The target is a DNA-binding transcriptional regulator of the CsgD family from Pseudonocardiaceae, possibly a single domain of it: MTDTYVVLAKRWKRGWELHVEGVGVTQANTLSKAEAVAREYIAFALDLEDENSFEVDVVPQLDAKLAEQVRSARADVRDAERRQREAAAKQREVAKKLGTSGLSGREIAAVLGLTPQRVSQLIGGSARK

The starting design is a 63-residue minibinder: PVHVDAKNATLEQVRRVFKLANGKISPEDQIGLFEIVKLAKAGRPFSDEQVALLEKIIDFVNQ

In silico complex, binder last:
């Protein structure tokens, strides 16, 4: 399990104060930059070498219940995106093994329940022969 | 840890000040302190305003 740091972003005249729970305060000029700024700050404050070893969840200042709902929804989207990448990698690996076994692209598509176009994208897009 | 020459503070000295002050100073000062941290990491000099801020924070943590 990867640690997740919740960042409460409070609007102020020069951008967004980023209150990192249990860590401290920094700021970003725009909300779109908040995650990157917070990530650098957290890594420094906690002496972490890998800025990508943890997750950052930026939550704009809202009432507490709505803020938690926003955080939960965003976490769900991130998990879905991760699972999609993992599934695509698994499909790509299996498609390559089927090709090595002698199956054509159309046969690979039939076995995996995919279109031939999708199989071509999986093998041609990241495969090296 | 509390006797630091702000103008010539090393990253480790600034890190110690940061850890002692973190969560105990104003958000504005905390923001400015992290900018000083980033300069120290890059090995770059502090402005006169940044030196003054760091001195202010050092005085605070020495109380």
């Amino acid at each position: 399990m990867t640690d997740t740091y919740v960042v409460l972003a409070k609007r102020w005249k020069r951008g967004w104060e980023l209150h990192v729970e249990g860590v401290g305060v920094t700021q970003a000029n725009t909300l779109s930059k908040a995650e990157a700024v917070a990530r650098e700050y957290i890594a420094f404050a906690l002496d972490l070498e890998d800025e990508n070893s943890f997750e950052v969840d930026v939550v704009p200042q809202l009432d507490a219940k709505l803020a938690e709902q926003v955080r939960s929804a965003r976490a769900d989207v991130r998990d879905a995106e991760r699972r999609q990448r993992e599934a695509a990698a698994k499909q790509r690996e299996v498609a390559k093994k089927l090709g090595t076994s002698g199956l054509s692209g159309r046969e690979i598509a039939a076995v995996l329940g995919l279109t031939p176009q999708r199989v071509s994208q999986l093998i041609g897009g990241s495969a090296r022969k | 840890p509390v006797h630091v020459d702000a103008k010539n503070a090393t990253l480790e000295q600034v890190r110690r000040v940061f850890k002692l002050a973190n969560g105990k100073i104003s958000p504005e000062d905390q923001i400015g302190l992290f900018e000083i941290v980033k300069l120290a990491k890059a090995g770059r000099p502090f402005s006169d305003e940044q030196v003054a801020l760091l001195e202010k924070i050092i005085d605070f943590v020495n109380q």

The site joins a target helix, carrying E40, Y41, F44 and A45, to a strand running from V23 to Q27, with loop residues W12 and D47 at the edges. The binder covers it with two helices. Helix 1 presents R15, F18, K19 and N22, while helix 2 presents E28, Q30, I31, F34, V37 and K41. All structures and effects here are model predictions, untested by experiment.

Each round applies a few swaps to the best design so far, called the parent. Swaps always name binder residues.

Round 1 is N22W+I31Y. N22 hydrogen-bonds to the target's Y41 and V23 backbone, and I31 packs against its W12, T26 and Q27. If the binder takes on these swaps, its engagement will likely be impaired. The model gives no reliable pose, so new contacts cannot be read. Both rings may be too bulky for their places.

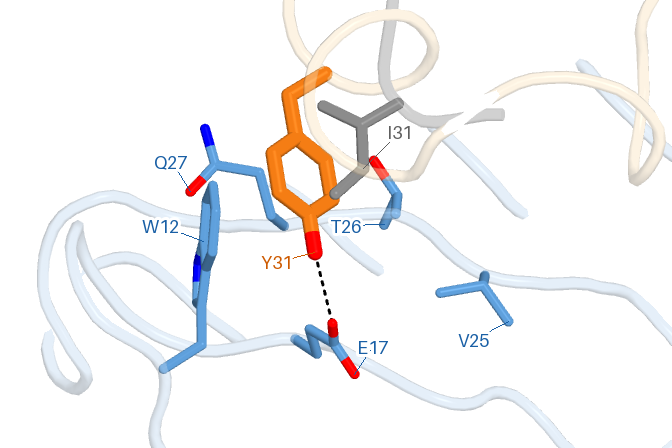
I31Y near the target's W12, V25 and Q27, with the old side chain in gray, the new one in orange and target residues in blue. Throughout, dashed lines are the polar contacts of just the one model drawn; only those that persist from model to model count as bonds in the text.

Round 2 is N22D+E28R. It changes the same hydrogen-bonding asparagine, along with a glutamate paired with the target's R14. The predicted effect on engagement is about nil, and the parent stays. D22 only grazes target V23, R28 only grazes W12, and binder I31 gains packing on E17. The lost polar contacts may be dispensable here, or offset by that gain.

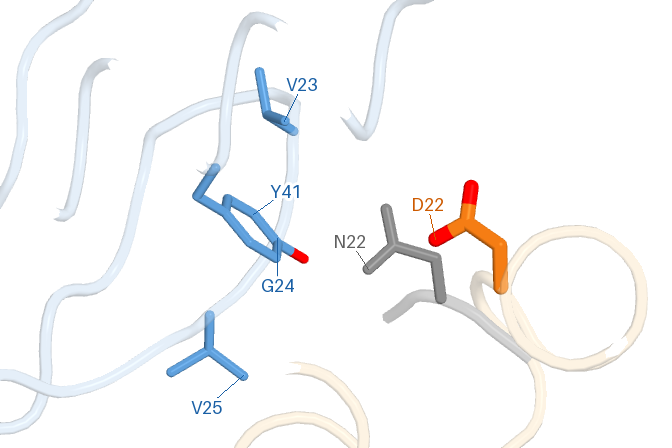
N22D beside the target's V23, G24, V25 and Y41.

Round 3 is R15K+K38R. R15 lies against the target's F44 and forms a salt bridge with D47, while K38 hardly reaches E40. Predicted engagement strengthens, and this variant becomes the parent. K15 keeps the arginine's contacts and R38 forms a salt bridge with E40, though binder Q30 loses its packing on V25. Arginine's longer reach at 38 is a plausible cause, but neither swap is tried alone.

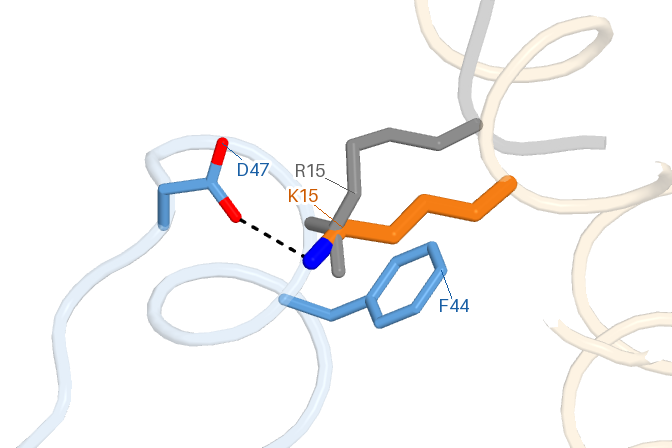
R15K with the target's F44 and D47.

Round 4 is P27L+V37L+R38I. In helix 2, P27 brushes the target's V25, V37 rests on F44, and R38 pairs with E40. Against the parent, these swaps lower predicted affinity, and the binder's placement becomes uncertain. Isoleucine cannot form a salt bridge, which may be part of the cost.

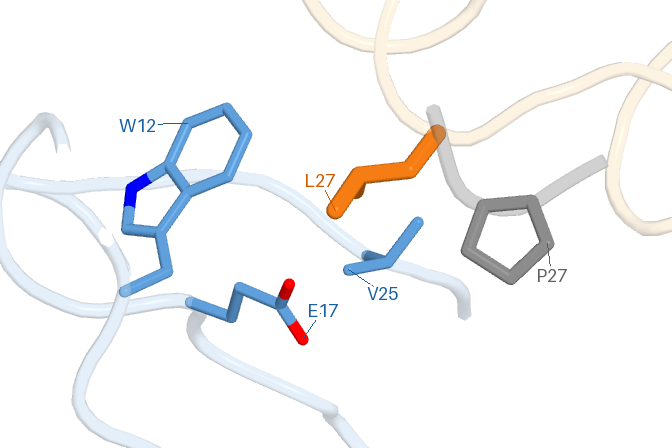
P27L near the target's W12, E17 and V25.

Round 5 is F18L+I31V. F18 sits against the target's Y41, F44 and A45, and the parent's I31 against W12, V25, T26 and Q27. The pair is predicted to be strongly unfavorable for binding, and no dependable complex emerges. Both replacements are hydrophobic but smaller, so they may leave gaps on the helix and strand at once.

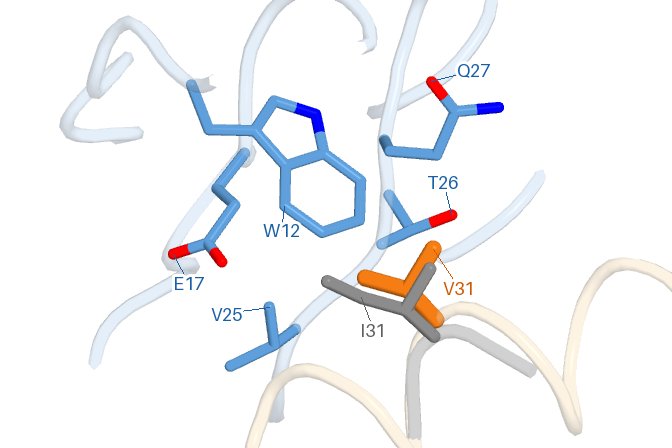
I31V facing the target's W12, V25, T26 and Q27.

Round 6 is K19V+K41H. K19 bonds to the target's A45 backbone and D47 side chain, and in this parent K41 forms a salt bridge with E40. The variant's modelled grip is far looser, with no trustworthy pose. Valine is uncharged and histidine mostly so, which suggests that the target's acidic residues have lost useful partners.

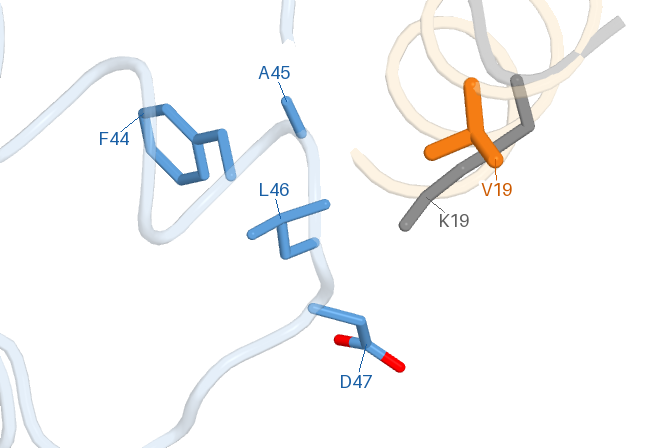
K19V near the target's F44, A45, L46 and D47.

Round 7 is K15N+I31F+K41E. The two lysines pair with the target's D47 and E40, and I31 covers its strand. With these swaps, engagement will likely be severely impaired, and the model cannot settle on a placement. E41 could repel the target's E40, although the shortened side chain at 15 and the ring at 31 are also suspects.

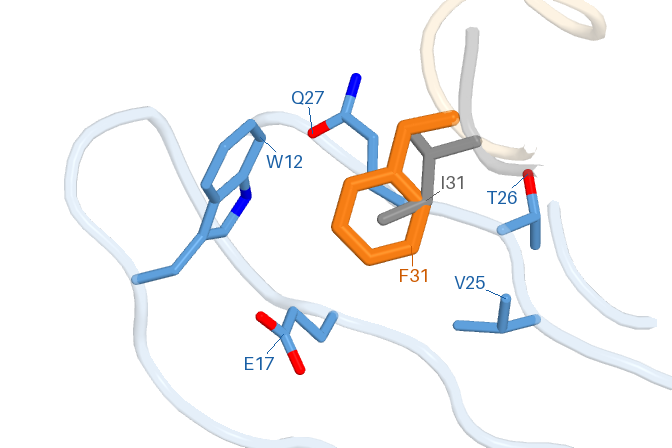
I31F near the target's W12, V25, T26 and Q27.

Round 8 is N22D+F34P+R38H. F34 packs on the target's E40, Y41 and F44, while N22 supplies hydrogen bonds and R38 a salt bridge. The computed effect is a large loss of engagement, and the pose is unresolved. Proline is the obvious suspect, since it removes a broad ring and tends to disrupt a helix from within.

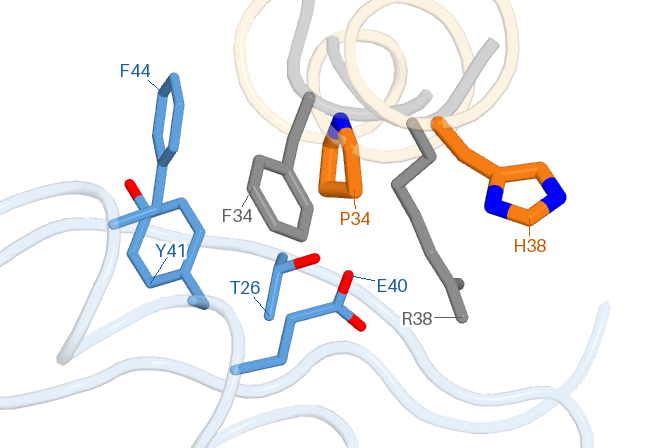
F34P and R38H, laid onto the earlier design's pose, with the target's E40, Y41 and F44.

Round 9 is L11I+K15L. L11 skims the target's F44, while K15 both packs on that ring and pairs with D47. Predicted engagement weakens, leaving no clear pose. Leucine can imitate the greasy stem of lysine but lacks its charged tip, so the missing salt bridge may matter.

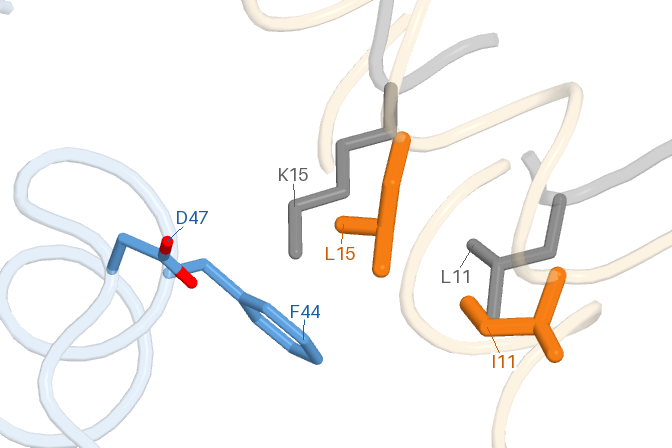
K15L and L11I beside the target's F44 and D47.

Round 10 is K15Q+F18Y+V37N. All three original residues lean on the target's F44, and K15 also reaches D47. Relative to the parent, predicted affinity falls sharply, and the docking is unreliable. Each swap removes a charge or adds a polar group, probably a poor trade around an aromatic patch flanked by an acid.

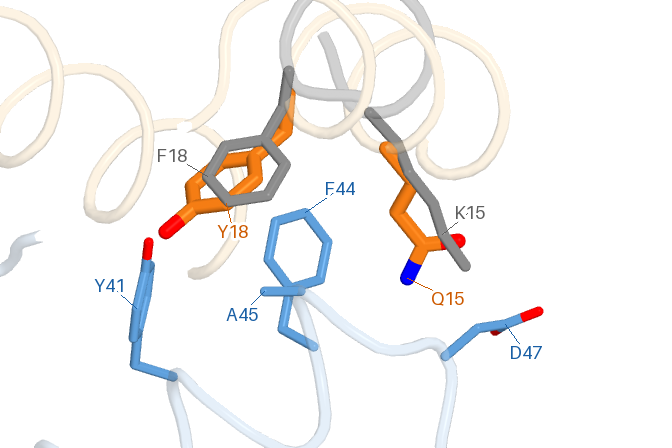
F18Y and K15Q with the target's Y41, F44, A45 and D47.

Round 11 is F18M+Q30W. F18 lies on the target helix, and Q30 makes only glancing contact with the target's G24, V25 and Y41. The combination is computed to be very unfavorable for binding, with no credible placement. Flexible methionine may replace a flat ring poorly, or tryptophan may not fit beside the strand.

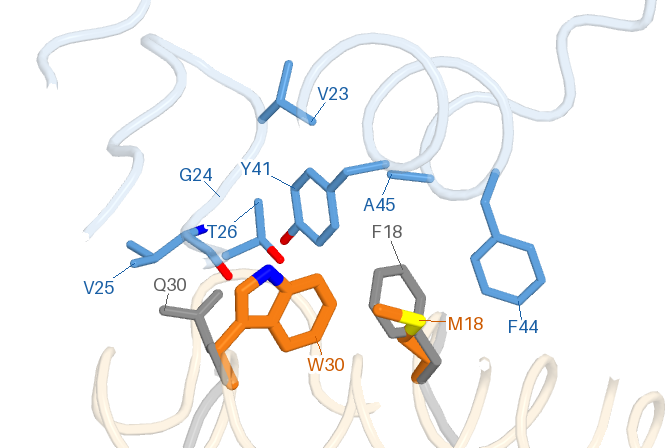
Q30W and F18M, laid onto the earlier design's pose, near the target's G24, V25, Y41 and F44.

Round 12 is K15H+F18V+F34L. The two phenylalanines share the target's Y41 and F44, and K15 links F44 with D47. The expected grip is much looser than the parent's, and the complex is ill defined. Losing both rings probably strips away much of the packing at the center of the site.

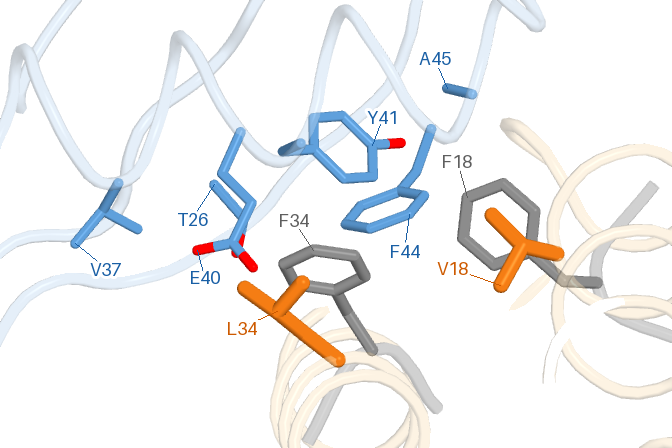
F34L and F18V facing the target's E40, Y41, F44 and A45.

Round 13 is F18H+P27S. F18 contacts the target's Y41, F44 and A45, and P27 lightly touches V25. Engagement will likely be preserved, and the parent stays. H18 packs on Y41 and F44 and hydrogen-bonds to Y41, while S27 skims the target's E17, H19 and V25. Binder K19 loses its bonds to A45 and D47, and K41 loses its bridge to E40. A flat ring with a new hydrogen bond may make up for those losses.

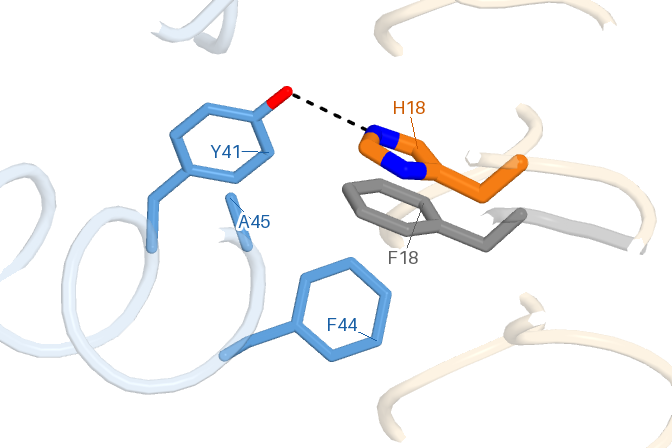
F18H against the target's Y41, F44 and A45.

Round 14 is L11Q+F18N+K41I. L11 sits at the fringe of the target's F44, F18 packs against it, and K41 pairs with E40. The predicted effect is a steep drop in engagement, with no pose to rely on. Asparagine can hydrogen-bond like histidine but has no ring to pack with, and isoleucine offers E40 no charge. Either could contribute.

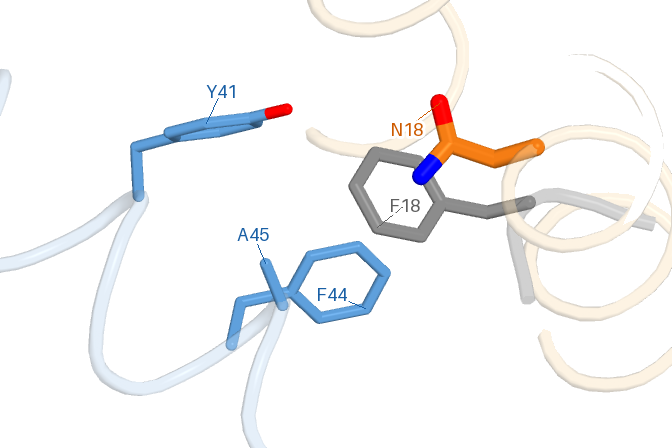
F18N near the target's Y41, F44 and A45.

Round 15 is N22D+I31V+F34Y. N22 bonds to the target's V23 and Y41, I31 lies on the strand, and F34 lies on the helix. Modelled engagement declines, and the binder's position is left in doubt. Since N22D is tolerated in round 2, suspicion falls more on the smaller valine or the added hydroxyl, though that round had a different parent and partner swap.

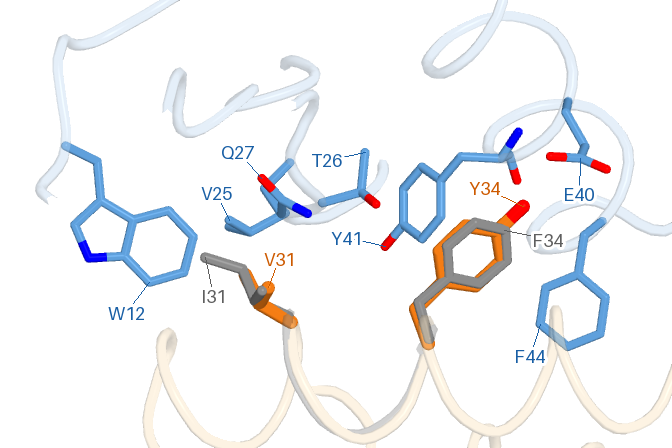
I31V and F34Y with the target's W12, V25, E40, Y41 and F44.

Round 16 is K15V+N22W+R38H. K15 and R38 pair with the target's D47 and E40, and N22 links its strand and helix. These swaps greatly lower predicted affinity, and no convincing pose appears. Both salt bridges are probably lost, and tryptophan may crowd the space that asparagine occupies.

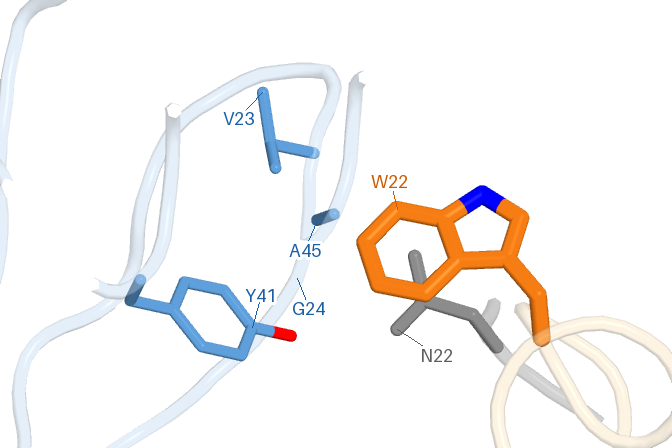
N22W beside the target's V23, G24, Y41 and A45.

Round 17 is F18L+Q30G+V37Y. F18 and V37 both pack on the target's F44, and Q30 lies loosely by its strand. The predicted effect on binding is heavily unfavorable, and the placement is uncertain. A lost ring at 18, a helix-weakening glycine at 30 and extra bulk at 37 are all possible causes.

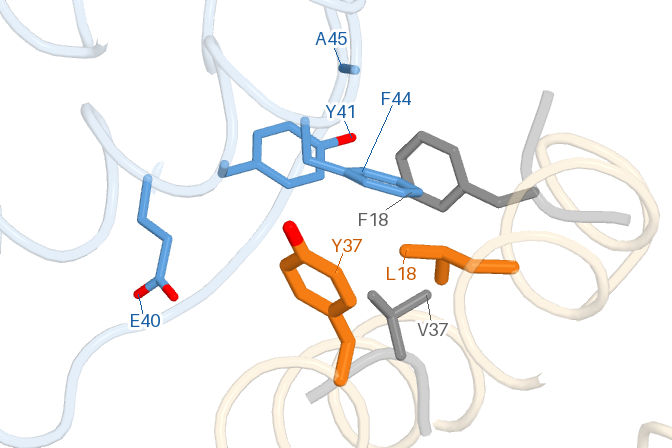
F18L and V37Y near the target's E40, Y41, F44 and A45.

Round 18 is V2P+K7E+G23L. V2 and K7 lie in a binder loop and G23 in helix 1, and none has a steady contact with the target. The predicted grip is far tighter, and this variant becomes the parent. Binder L23 packs on target V23, and binder Q30 gains a hydrogen bond to the V25 backbone. Leucine plausibly covers hydrophobic surface that glycine leaves bare, and it may steady the helix. P2 and E7 stay clear of the target, but indirect help from them cannot be excluded.

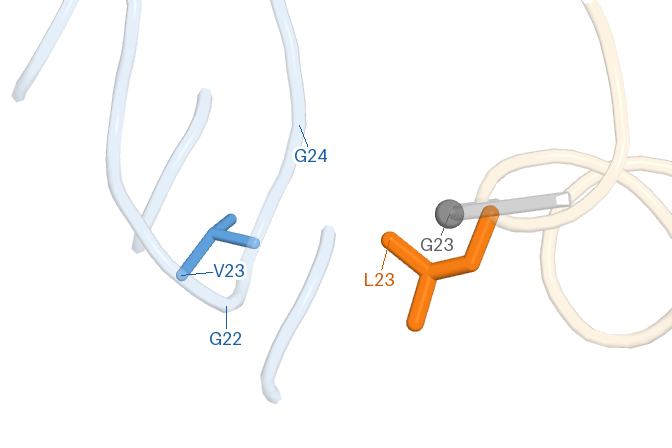
G23L beside the target's G22, V23 and G24.

Round 19 is F18Y+N22H. F18 packs on the target's Y41, F44 and A45, and N22 hydrogen-bonds to Y41 and the V23 backbone. With this pair, engagement will likely be greatly impaired. Y18 keeps the packing and adds a hydrogen bond to Y41, while H22 keeps only the backbone bond. Binder L23 loses its packing on V23, and K41 loses its bridge to E40. The larger side chains may shift the binder, though the contacts do not fully explain so large a drop.

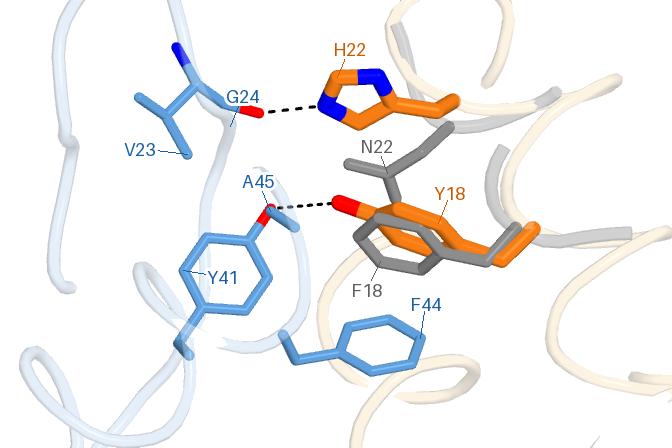
F18Y and N22H with the target's V23, G24, Y41, F44 and A45.

The best design overall comes from round 18 and carries V2P+K7E+R15K+G23L+K38R. It is predicted to bind far better than the starting design, through a confidently modelled interface.

Its sequence is: PPHVDAENATLEQVKRVFKLANLKISPEDQIGLFEIVRLAKAGRPFSDEQVALLEKIIDFVNQ

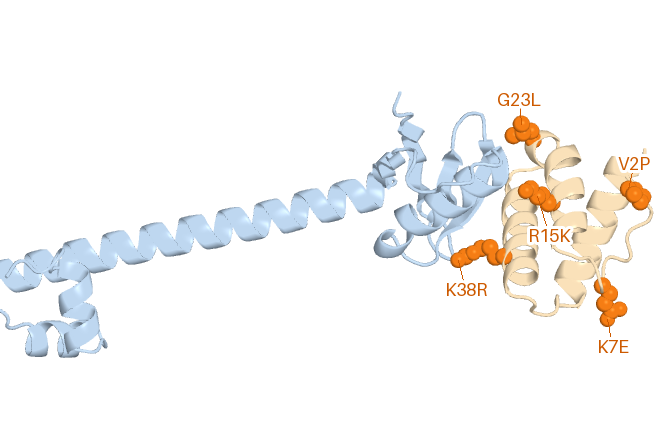
The final complex, with the target in pale blue, the binder in pale orange and side chains that differ from the start as orange spheres.

Because the swaps always come in groups, preferences at single positions remain inferences. At the center, the predictions favor flat rings at binder positions 18 and 34 against the target's Y41 and F44, with a compact valine at 37 alongside. Phenylalanine serves at both ring positions, and histidine is tolerated at 18 in one pairing.

Along the target's strand, they favor isoleucine at binder position 31 and leucine at 23, the latter covering target V23. Asparagine at 22 and glutamine at 30 supply hydrogen bonds to the strand's backbone. Around the rim, they favor long, positive side chains: binder K15 and K19 for the target's D47, and R38 and K41 for its E40.

The predictions argue against non-aromatic residues or tyrosine at 18, rings at 22 or 31, a smaller residue at 31, proline at 34, and giving up the positive charges that face the target's acids.